Interviewer: The most distinctive residue of this site is a methionine on a strand, flanked by a second one, with a third close by and lysines and arginines around them. The target is a copper-binding protein from Rhodoferax sp., and the binder is a three-helix miniprotein. Here are the starting sequences.
Target: MKQAKPMLAATAIALSSLFSSSVLAQMPPAPHTMEMPVQPGLTDGEVRKVDKETGKVTIRHGEIKHLEMPPMTMVFVTKDKSMLDQVKAGDKVRFMTIHENGQMIVTDLQQIK
Starting binder: MSENEREFFLDNMRELVRFYREGDPKVDFERYFEWLVDFITRQNGGSPEIAEFFYRQLELYLN

Folding the sequences together gives this model.
Amino acid sequence: MKQAKPMLAATAIALSSLFSSSVLAQMPPAPHTMEMPVQPGLTDGEVRKVDKETGKVTIRHGEIKHLEMPPMTMVFVTKDKSMLDQVKAGDKVRFMTIHENGQMIVTDLQQIK
Amino acid sequence: MSENEREFFLDNMRELVRFYREGDPKVDFERYFEWLVDFITRQNGGSPEIAEFFYRQLELYLN
């Protein structure tokens, strides 16, 4: 059922030939990808919507590396509803999130005004 | 699929549909929806029934 994805088919072909060409791949040349220090999990974003009654906040955020999450807009649940008392749509924020029990939980939230 | 995961997905689907209806050109609706479905499906053992449920919800929202 994967023949309908020509772009992925090209990737799949590369995957197959990768095993064929792995005679020299005892370690990938991955060290040159990026040597930036891993950030401690803080992510920049812009608040799109706040629901103080449920403690949920919608944030358009940059990449969240520890979750392998690309830049996107997502609904998060705050650890404490009071985190949202001074937050409104349009605010720029920096936050820490974890994935636990099927929820994306914001554990730290900082406004950057 | 847990109740928390279903709520998480539905919350995000509502926001993505809202952005789509508003015509936000910077929201890649299909990419974000596919990421959400894949993420939840992987958390539930790769069940295709879960993915099919969420794609059906998408069709209902888009008419």

Designer: That methionine is Met74 of the target, with Met72 and Met104 nearby. In the starting model, binder helix 1 lays Phe8 on Met74 and Met104, while its acids face target Lys49 and Lys56. Helix 2 brings Trp35 and Phe39 to the greasy side. One caution covers all of this: the structures and the changes in binding alike are a computational model's predictions, and nobody has observed them.

Interviewer: Start with a triple mutant: E15Y, R18D and F39W. In helix 1 of the binder, Glu15 forms a salt bridge with target Lys49 and packs on Val75, and Arg18 just grazes Lys49. In helix 2, Phe39 packs on His99 and Met104. Can this variant out-bind the parent sequence?

Designer: No, it is predicted to tie, so the parent sequence stays. Tyr15 still packs on Lys49 and Val75 but has no charge to offer the lysine. Asp18 finds no steady partner, and Trp39 covers the same two residues as Phe39. The binder also shifts in the model. Gains and losses may be cancelling, but a triple mutant can't show which mutation does what.

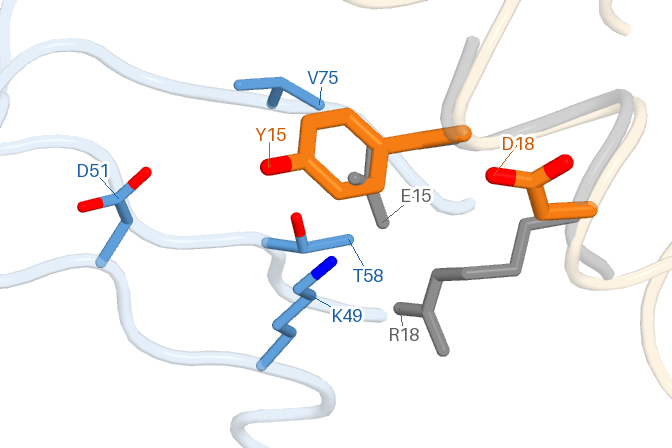
Close-up of E15Y and R18D, with the old binder laid onto the new pose: old side chains gray, new ones orange, and target residues Lys49, Asp51, Thr58 and Val75 blue. Dashes in these pictures mark polar contacts in a single prediction; a bond that most other predictions lack is treated as absent in the text.

Interviewer: Now assume E15Q, F19R and F39L are introduced into that same parent. Phe19, further along helix 1, packs on target Arg48 and Thr73; Glu15 and Phe39 are as before. Is binding to the target predicted to drop?

Designer: Yes, and by a wide margin. The model finds no placement it trusts, so there are no new contacts to read. One plausible factor is charge: Gln15 gives up the negative charge facing Lys49, and Arg19 puts a positive one beside Arg48. The three mutations still can't be separated.

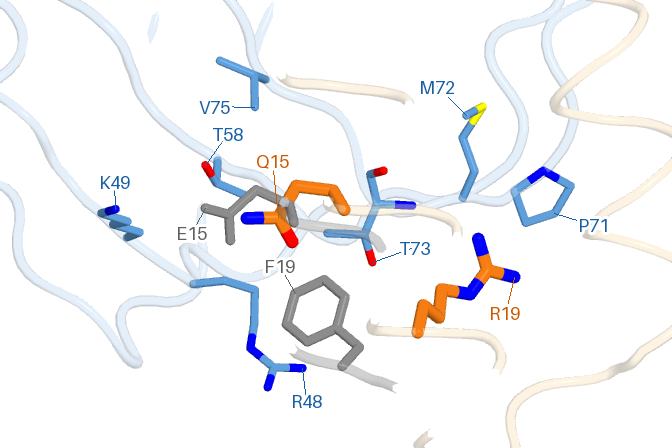
Close-up of F19R and E15Q near target residues Arg48, Lys49, Thr58, Pro71, Met72, Thr73 and Val75.

Interviewer: Rate E15K with D24Y as positive, negative or null for affinity. Asp24 sits in the loop after helix 1 and forms a salt bridge with target Arg48.

Designer: Negative, most likely, and strongly so. Again no reliable pose emerges. Both mutations remove an acid that faces a basic target residue, and Lys15 would set like charge against Lys49. That is a reasonable inference for the pair, not a verdict on either one. The parent sequence is unchanged.

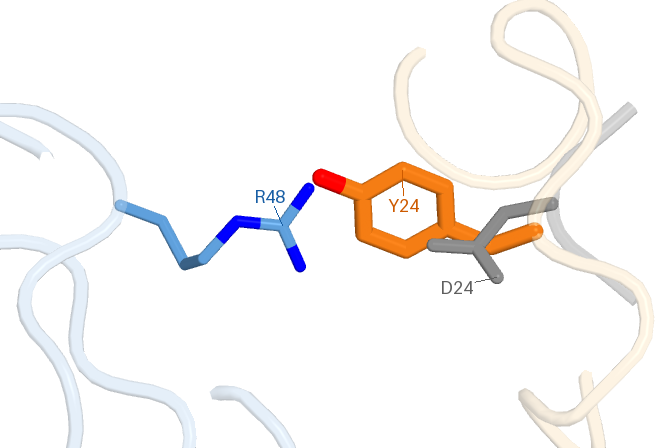
Close-up of D24Y, with the mutant laid onto the earlier design's pose, near target residue Arg48.

Interviewer: A single mutation next: N12F. Asn12, in the middle of helix 1, packs on target Val75 and hydrogen-bonds to its backbone. Any binding penalty?

Designer: Yes, a plain penalty is predicted. The binder settles in a different pose, with Phe12 packed on Asn101 and Gly102 instead of Val75. Phenylalanine is much larger than asparagine and can't replace its side-chain hydrogen bond, so it probably doesn't suit this spot. The parent sequence stays.

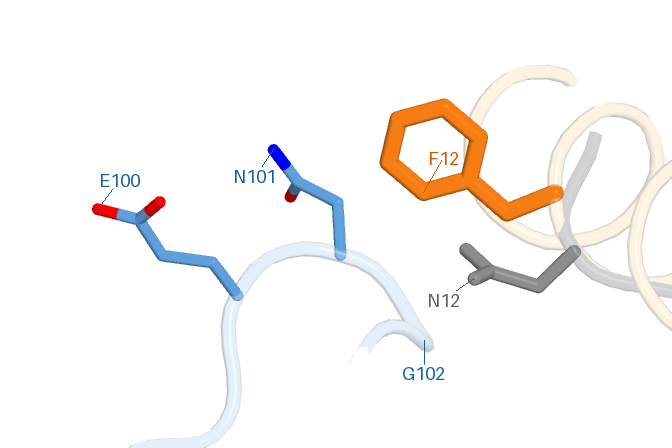
Close-up of N12F, with the old binder laid onto the new pose, near target residues Glu100, Asn101 and Gly102.

Interviewer: Does F19A hurt the binder's binding? It removes the ring that packs on Arg48 and Thr73.

Designer: No, predicted binding is essentially unchanged, and the parent sequence is kept. Ala19 has no steady contact with the target, and Asp11 stops packing on Lys56. In exchange, Trp35 hydrogen-bonds to the backbone of target Glu68, and Arg42 forms a salt bridge with Glu68. Those gains may offset the lost ring.

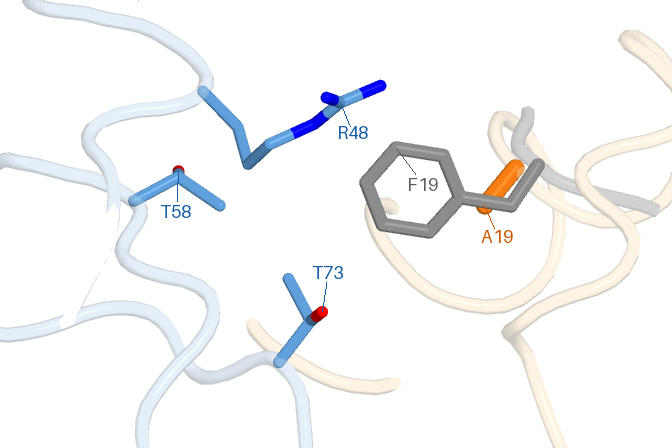
Close-up of F19A near target residues Arg48, Thr58 and Thr73.

Interviewer: In a hypothetical where the parent sequence acquires F39W and F54L, which direction would binding move? Phe39 packs on His99 and Met104; Phe54, in helix 3, has no steady contact with the target.

Designer: Upward, most likely, and by a large step. This double mutant becomes the parent sequence. Trp39 packs on the same His99 and Met104, and Lys26, in the loop, now packs on Arg60. Tryptophan's larger aromatic surface suits a histidine and a methionine, which may be part of the gain. Leu54 still doesn't touch the target, but its share can't be ruled out.

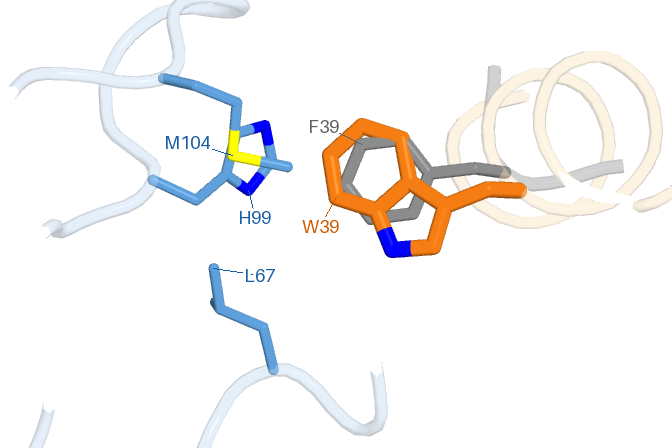
Close-up of F39W near target residues Leu67, His99 and Met104.

Interviewer: On that new parent, can the E22A variant out-bind it? Glu22 lies near the end of helix 1 with no steady target contact.

Designer: No, it is predicted to tie, and the parent sequence stays. Ala22 has no steady contact either. With nothing touching the target before or after, a flat result is what one would expect.

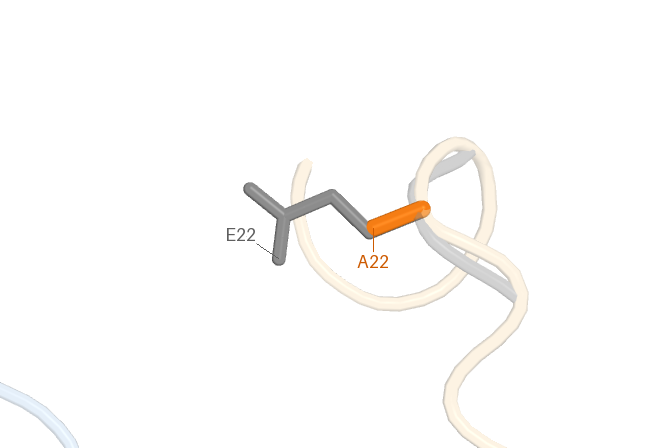
Close-up of E22A, with the old binder laid onto the new pose; no target residue is close enough to be drawn.

Interviewer: Assume W35R is introduced. Trp35, in helix 2, packs on target Met69, Pro70, Met72 and Met74. Is binding predicted to drop?

Designer: No, it's predicted to rise, by a plain margin, and W35R joins the parent sequence. Arg35 packs only on Pro70, but it hydrogen-bonds to the backbone of Pro71. Elsewhere, Asn12 reaches Met74 and Lys26 forms a salt bridge with Glu46, though it also sits near the like-charged Arg48. Asp11 loses its packing on Lys56 and Val75. A long polar side chain may suit the edge of this patch better than a wide ring.

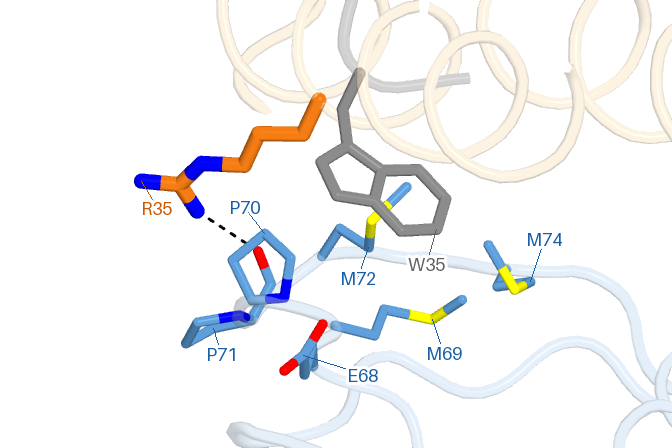
Close-up of W35R near target residues Glu68, Met69, Pro70, Pro71, Met72 and Met74.

Interviewer: Rate D24W as positive, negative or null for affinity. Asp24 still holds its salt bridge with Arg48.

Designer: Negative, most likely, and by a lot; the parent sequence stays. Trp24 finds no steady contact, and Lys26 loses its salt bridge with Glu46 and its contacts with Arg48 and Arg60. Here the mutation stands alone, so the predicted loss belongs to it. Swapping an acid for a bulky neutral ring beside an arginine likely costs the charge pairing.

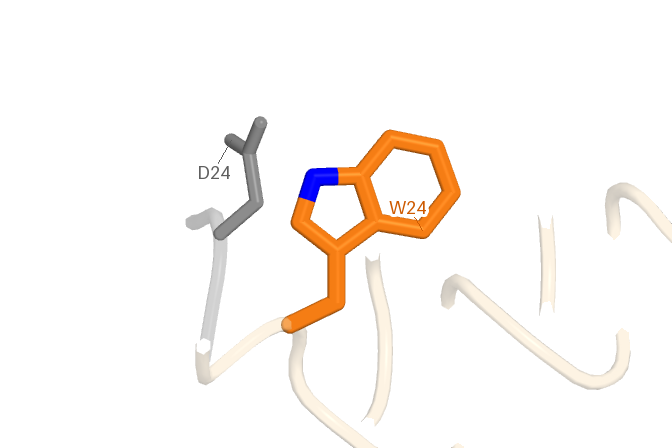
Close-up of D24W, with the old binder laid onto the new pose; no target residue is close enough to be drawn.

Interviewer: Any binding penalty from K26R with L36Y? Lys26 pairs with Glu46 and packs on Arg60, close to Arg48. Leu36, in helix 2, packs on Met72.

Designer: Yes, a large one is predicted, with no dependable pose to inspect. Arginine keeps the positive charge, so charge alone doesn't explain the fall. The bulkier, more polar Tyr36 may fit poorly against Met72, but the pair leaves that open. The parent sequence is unchanged.

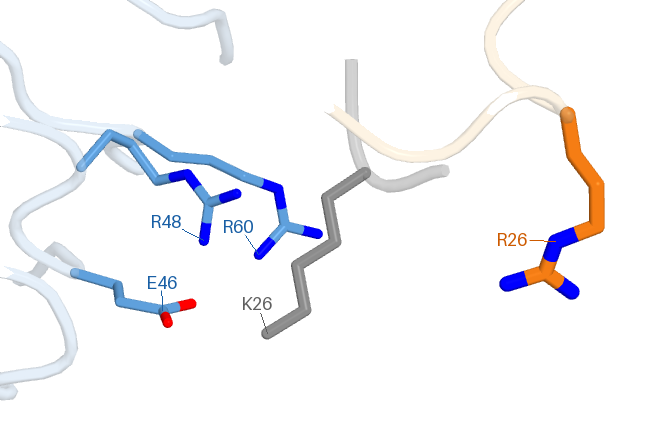
Close-up of K26R, with the mutant laid onto the earlier design's pose, near target residues Glu46, Arg48 and Arg60.

Interviewer: Does N4S together with L36S hurt the binder's binding? Asn4, near the start of helix 1, hydrogen-bonds to the backbone of target Asn101 and packs on Gly102 and Gln103. Leu36 is as before.

Designer: Yes, the model expects it to hurt badly, so the parent sequence stays. Ser4 keeps the hydrogen bond but loses the packing, and Ser36 only grazes Met72. The pose shifts, and Asn12 comes away from Met74. Both serines are smaller than what they replace, so lost contact surface is a fair guess, with the blame unassigned.

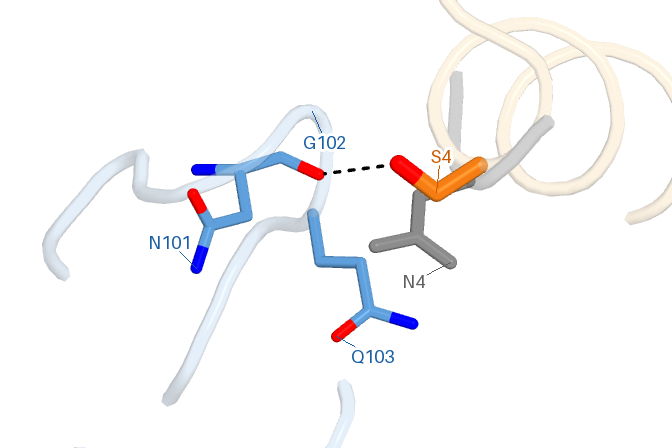
Close-up of N4S near target residues Asn101, Gly102 and Gln103.

Interviewer: In a hypothetical where the parent sequence acquires E15Y by itself, which direction would binding move? Glu15 still pairs with Lys49 and packs on Val75.

Designer: Downward, most likely, and far; the parent sequence stays. Tyr15 packs on Lys49, Thr58 and Val75, so it gains surface but loses the salt bridge. Phe19 leaves Thr58, and Lys26 loses Glu46. The missing negative charge is the likeliest culprit. The earlier tie included this mutation too, but alongside F39W, which may have masked a cost.

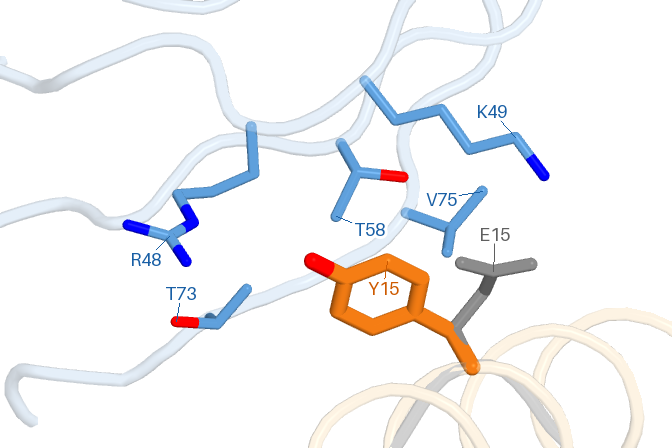
Close-up of E15Y, with the old binder laid onto the new pose, near target residues Arg48, Lys49, Thr58, Thr73 and Val75.

Interviewer: Can the N4Y, E5W and E15L variant out-bind the parent sequence? Glu5 packs on Gly102; Asn4 and Glu15 have the contacts we've described.

Designer: No, it is predicted to fall far short. Tyr4 makes new hydrogen bonds to the backbone of Gly102 and Met104, Trp5 packs on His99, and Leu15 packs on Thr58 and Val75. Arg42 also pairs with Glu68. But Trp39 and Gln43 both lose His99, and Lys26 loses Arg60. Leu15 can't pair with Lys49, which may contribute, though three mutations are tangled here. The parent sequence stays.

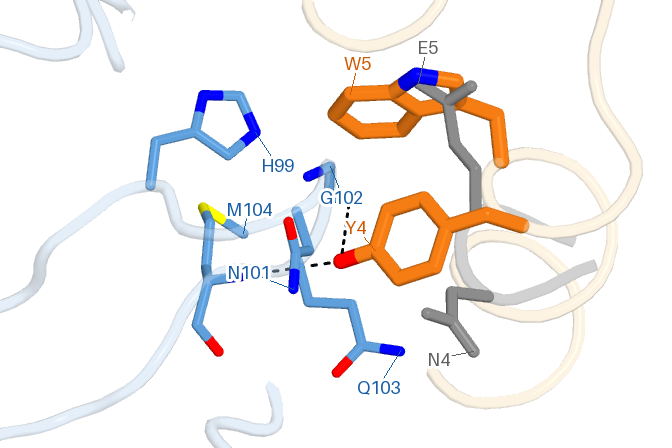
Close-up of N4Y and E5W near target residues His99, Asn101, Gly102, Gln103 and Met104.

Interviewer: Assume S2D, D11N and K26L are introduced. Ser2 touches nothing steadily, Asp11 forms a salt bridge with Lys56, and Lys26 pairs with Glu46. Is binding predicted to drop?

Designer: Yes, predicted to drop, plainly. Asp2 still has no steady contact, Asn11 only skims Lys56 and Val75, and Leu26 packs on Arg48 and Arg60 without the salt bridge. Asn4 loses its packing, and Trp39 loses Met104. Two charged side chains have become neutral, which plausibly matters, but the shares are unknown. The parent sequence is kept.

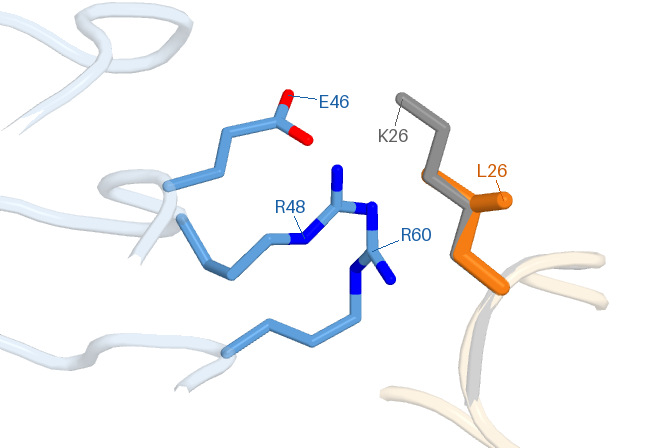
Close-up of K26L near target residues Glu46, Arg48 and Arg60.

Interviewer: Rate E5D as positive, negative or null for affinity. Glu5 packs on Gly102.

Designer: Negative, most likely, by a plain margin, so the parent sequence stays. Asp5 only brushes His99 and Gly102. The pose shifts, Asn4 loses Gln103, and Arg42 gains a salt bridge with Glu68. The charge is the same, so the shorter side chain is the probable difference.

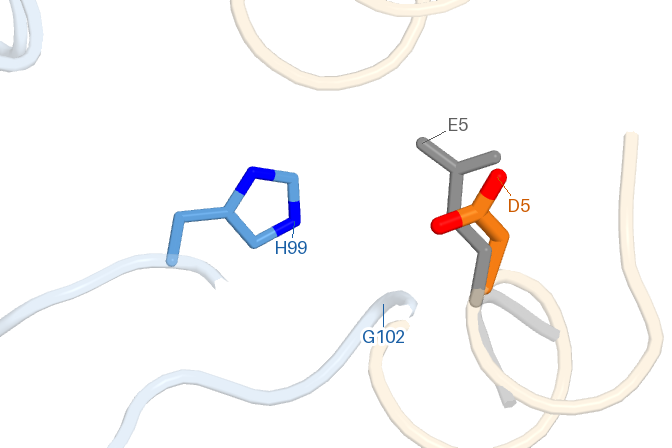
Close-up of E5D, with the old binder laid onto the new pose, near target residues His99 and Gly102.

Interviewer: Any binding penalty from N12S, Y32D and N63Q? Asn12 packs on Met74 and Val75 and hydrogen-bonds to the Val75 backbone. Tyr32, in helix 2, packs on Met72 and Thr73. Asn63, at the tail, has no steady contact.

Designer: None; it's a predicted bonus, of plain size, and the triple mutant becomes the parent sequence. Ser12 keeps the backbone hydrogen bond and Met74. Asp32 packs on Met72 and hydrogen-bonds to both the backbone and the side chain of Thr73. Asp11 regains Val75, while Gln63 touches nothing steadily. Asp32's polar match with the threonine may help, but the gain belongs to the group.

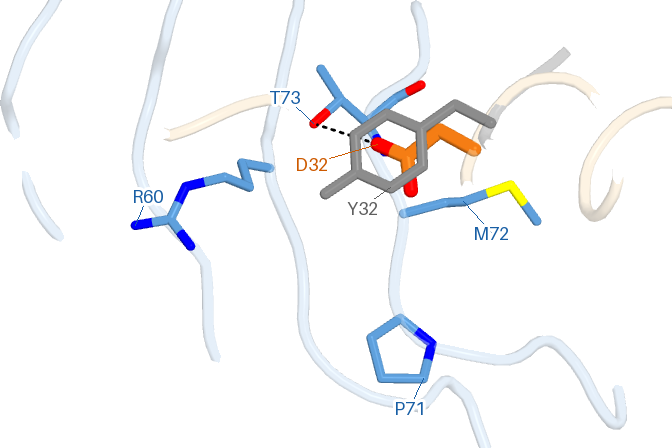
Close-up of Y32D near target residues Arg60, Pro71, Met72 and Thr73.

Interviewer: Does F8Y with F29M hurt the binder's binding? Phe8 packs on Met74 and Met104; Phe29, in helix 2, has no steady target contact.

Designer: Yes, it is predicted to hurt, plainly, and the parent sequence stays. Yet Tyr8 touches more: Met74, Gly102, Gln103 and Met104. Glu5, Trp39 and Arg42 also gain contacts, with Gly102, Leu67 and Glu68 in turn. Met29 touches nothing steadily. The contacts don't explain this result.

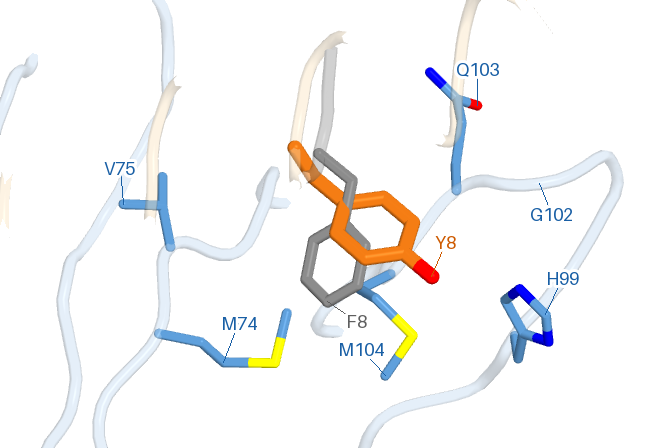
Close-up of F8Y near target residues Met74, Val75, His99, Gly102, Gln103 and Met104.

Interviewer: In a hypothetical where the parent sequence acquires F19A and E52R, which direction would binding move? Phe19 now packs on Arg48 and Thr58; Glu52, in helix 3, has no steady contact.

Designer: Probably nowhere; the prediction stays flat, and so does the parent sequence. Ala19 loses its contacts, Arg52 makes none, and Leu16 picks up packing on Thr73. As with F19A alone, the ring seems to be worth little here.

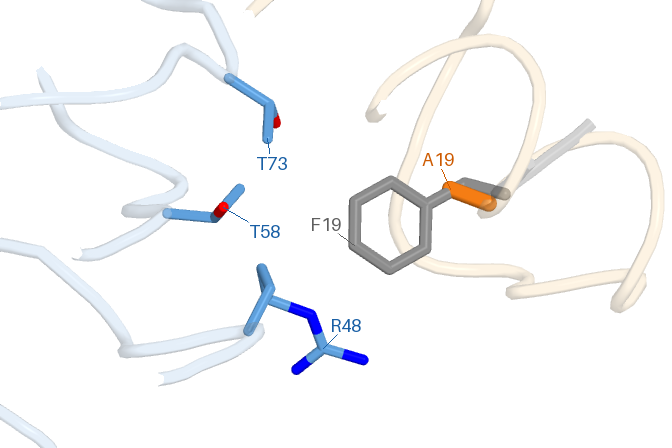
Close-up of F19A near target residues Arg48, Thr58 and Thr73.

Interviewer: Can the L16F and L62T variant out-bind the parent sequence? Leu16, in helix 1, grazes Thr73; Leu62, in helix 3, has no steady contact.

Designer: No, it is predicted to fall far short, and the parent sequence stands. Phe16 packs properly on Thr73, while Thr62 still touches nothing steadily. The target contacts don't account for such a fall. Either change might disturb the binder's own packing, but that is only a guess.

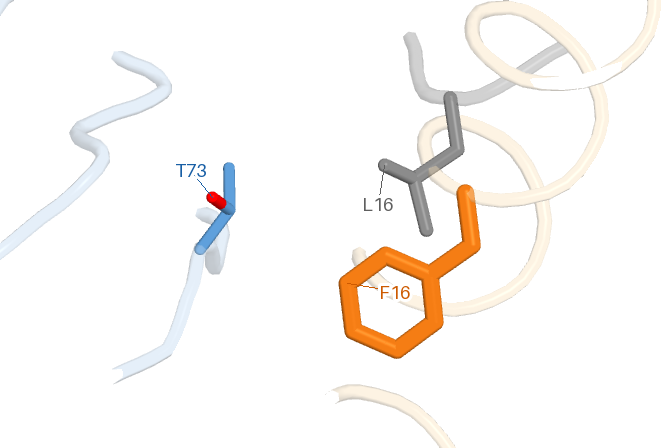
Close-up of L16F near target residue Thr73.

Interviewer: Which sequence is left standing, and how does it compare with the start?

Designer: The parent sequence that took in N12S, Y32D and N63Q, on top of F39W, F54L and W35R. It is predicted to bind far better than the starting design.
Final binder: MSENEREFFLDSMRELVRFYREGDPKVDFERDFERLVDWITRQNGGSPEIAEFLYRQLELYLQ

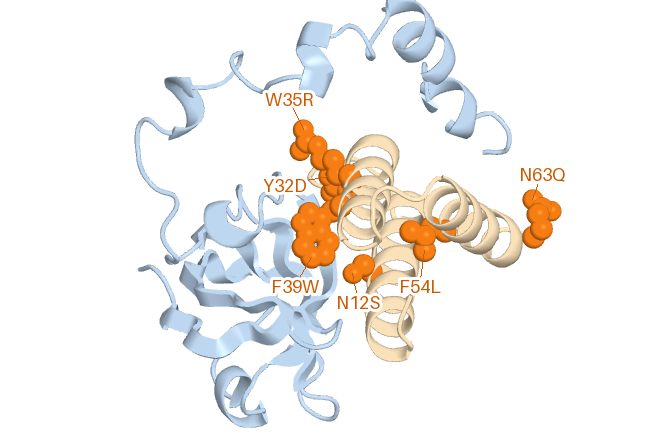
The whole final complex, with the target pale blue, the binder pale orange and the side chains that differ from the start shown as orange spheres.

Interviewer: So what does this target want from a binder?

Designer: The predictions favor acids facing its basic residues. Glu15 beside Lys49 is the clearest case: E15Y alone is costly, and no replacement there, alone or in company, comes out ahead. Asp24 beside Arg48 looks just as important. Glu7 and Asp11 both pair with Lys56, but Glu7 is never varied, and D11N is seen only in company. Lys26 is the reverse case, a base that reaches Glu46; its replacements also come only in groups.

On the greasy side, the predictions favor a large aromatic at 39 against His99 and Met104, and Phe at 8 against Met74 and Met104. Leu36 seems best left alone. Around it, polar side chains do well: Arg35 at the Pro71 backbone, and, as part of a group, Asp32 at Thr73 and a small Ser12 at the Val75 backbone. Asn4 and Glu5 look worth keeping near Gly102.

What to avoid is a bulky ring at 12 or 24, a shortened acid at 5, or the loss of charge at 15. Position 19 is more forgiving, since alanine costs nothing noticeable there. And more contact isn't always better: Tyr8 and Phe16 both touch more of the target, yet their mutants are predicted to bind less well.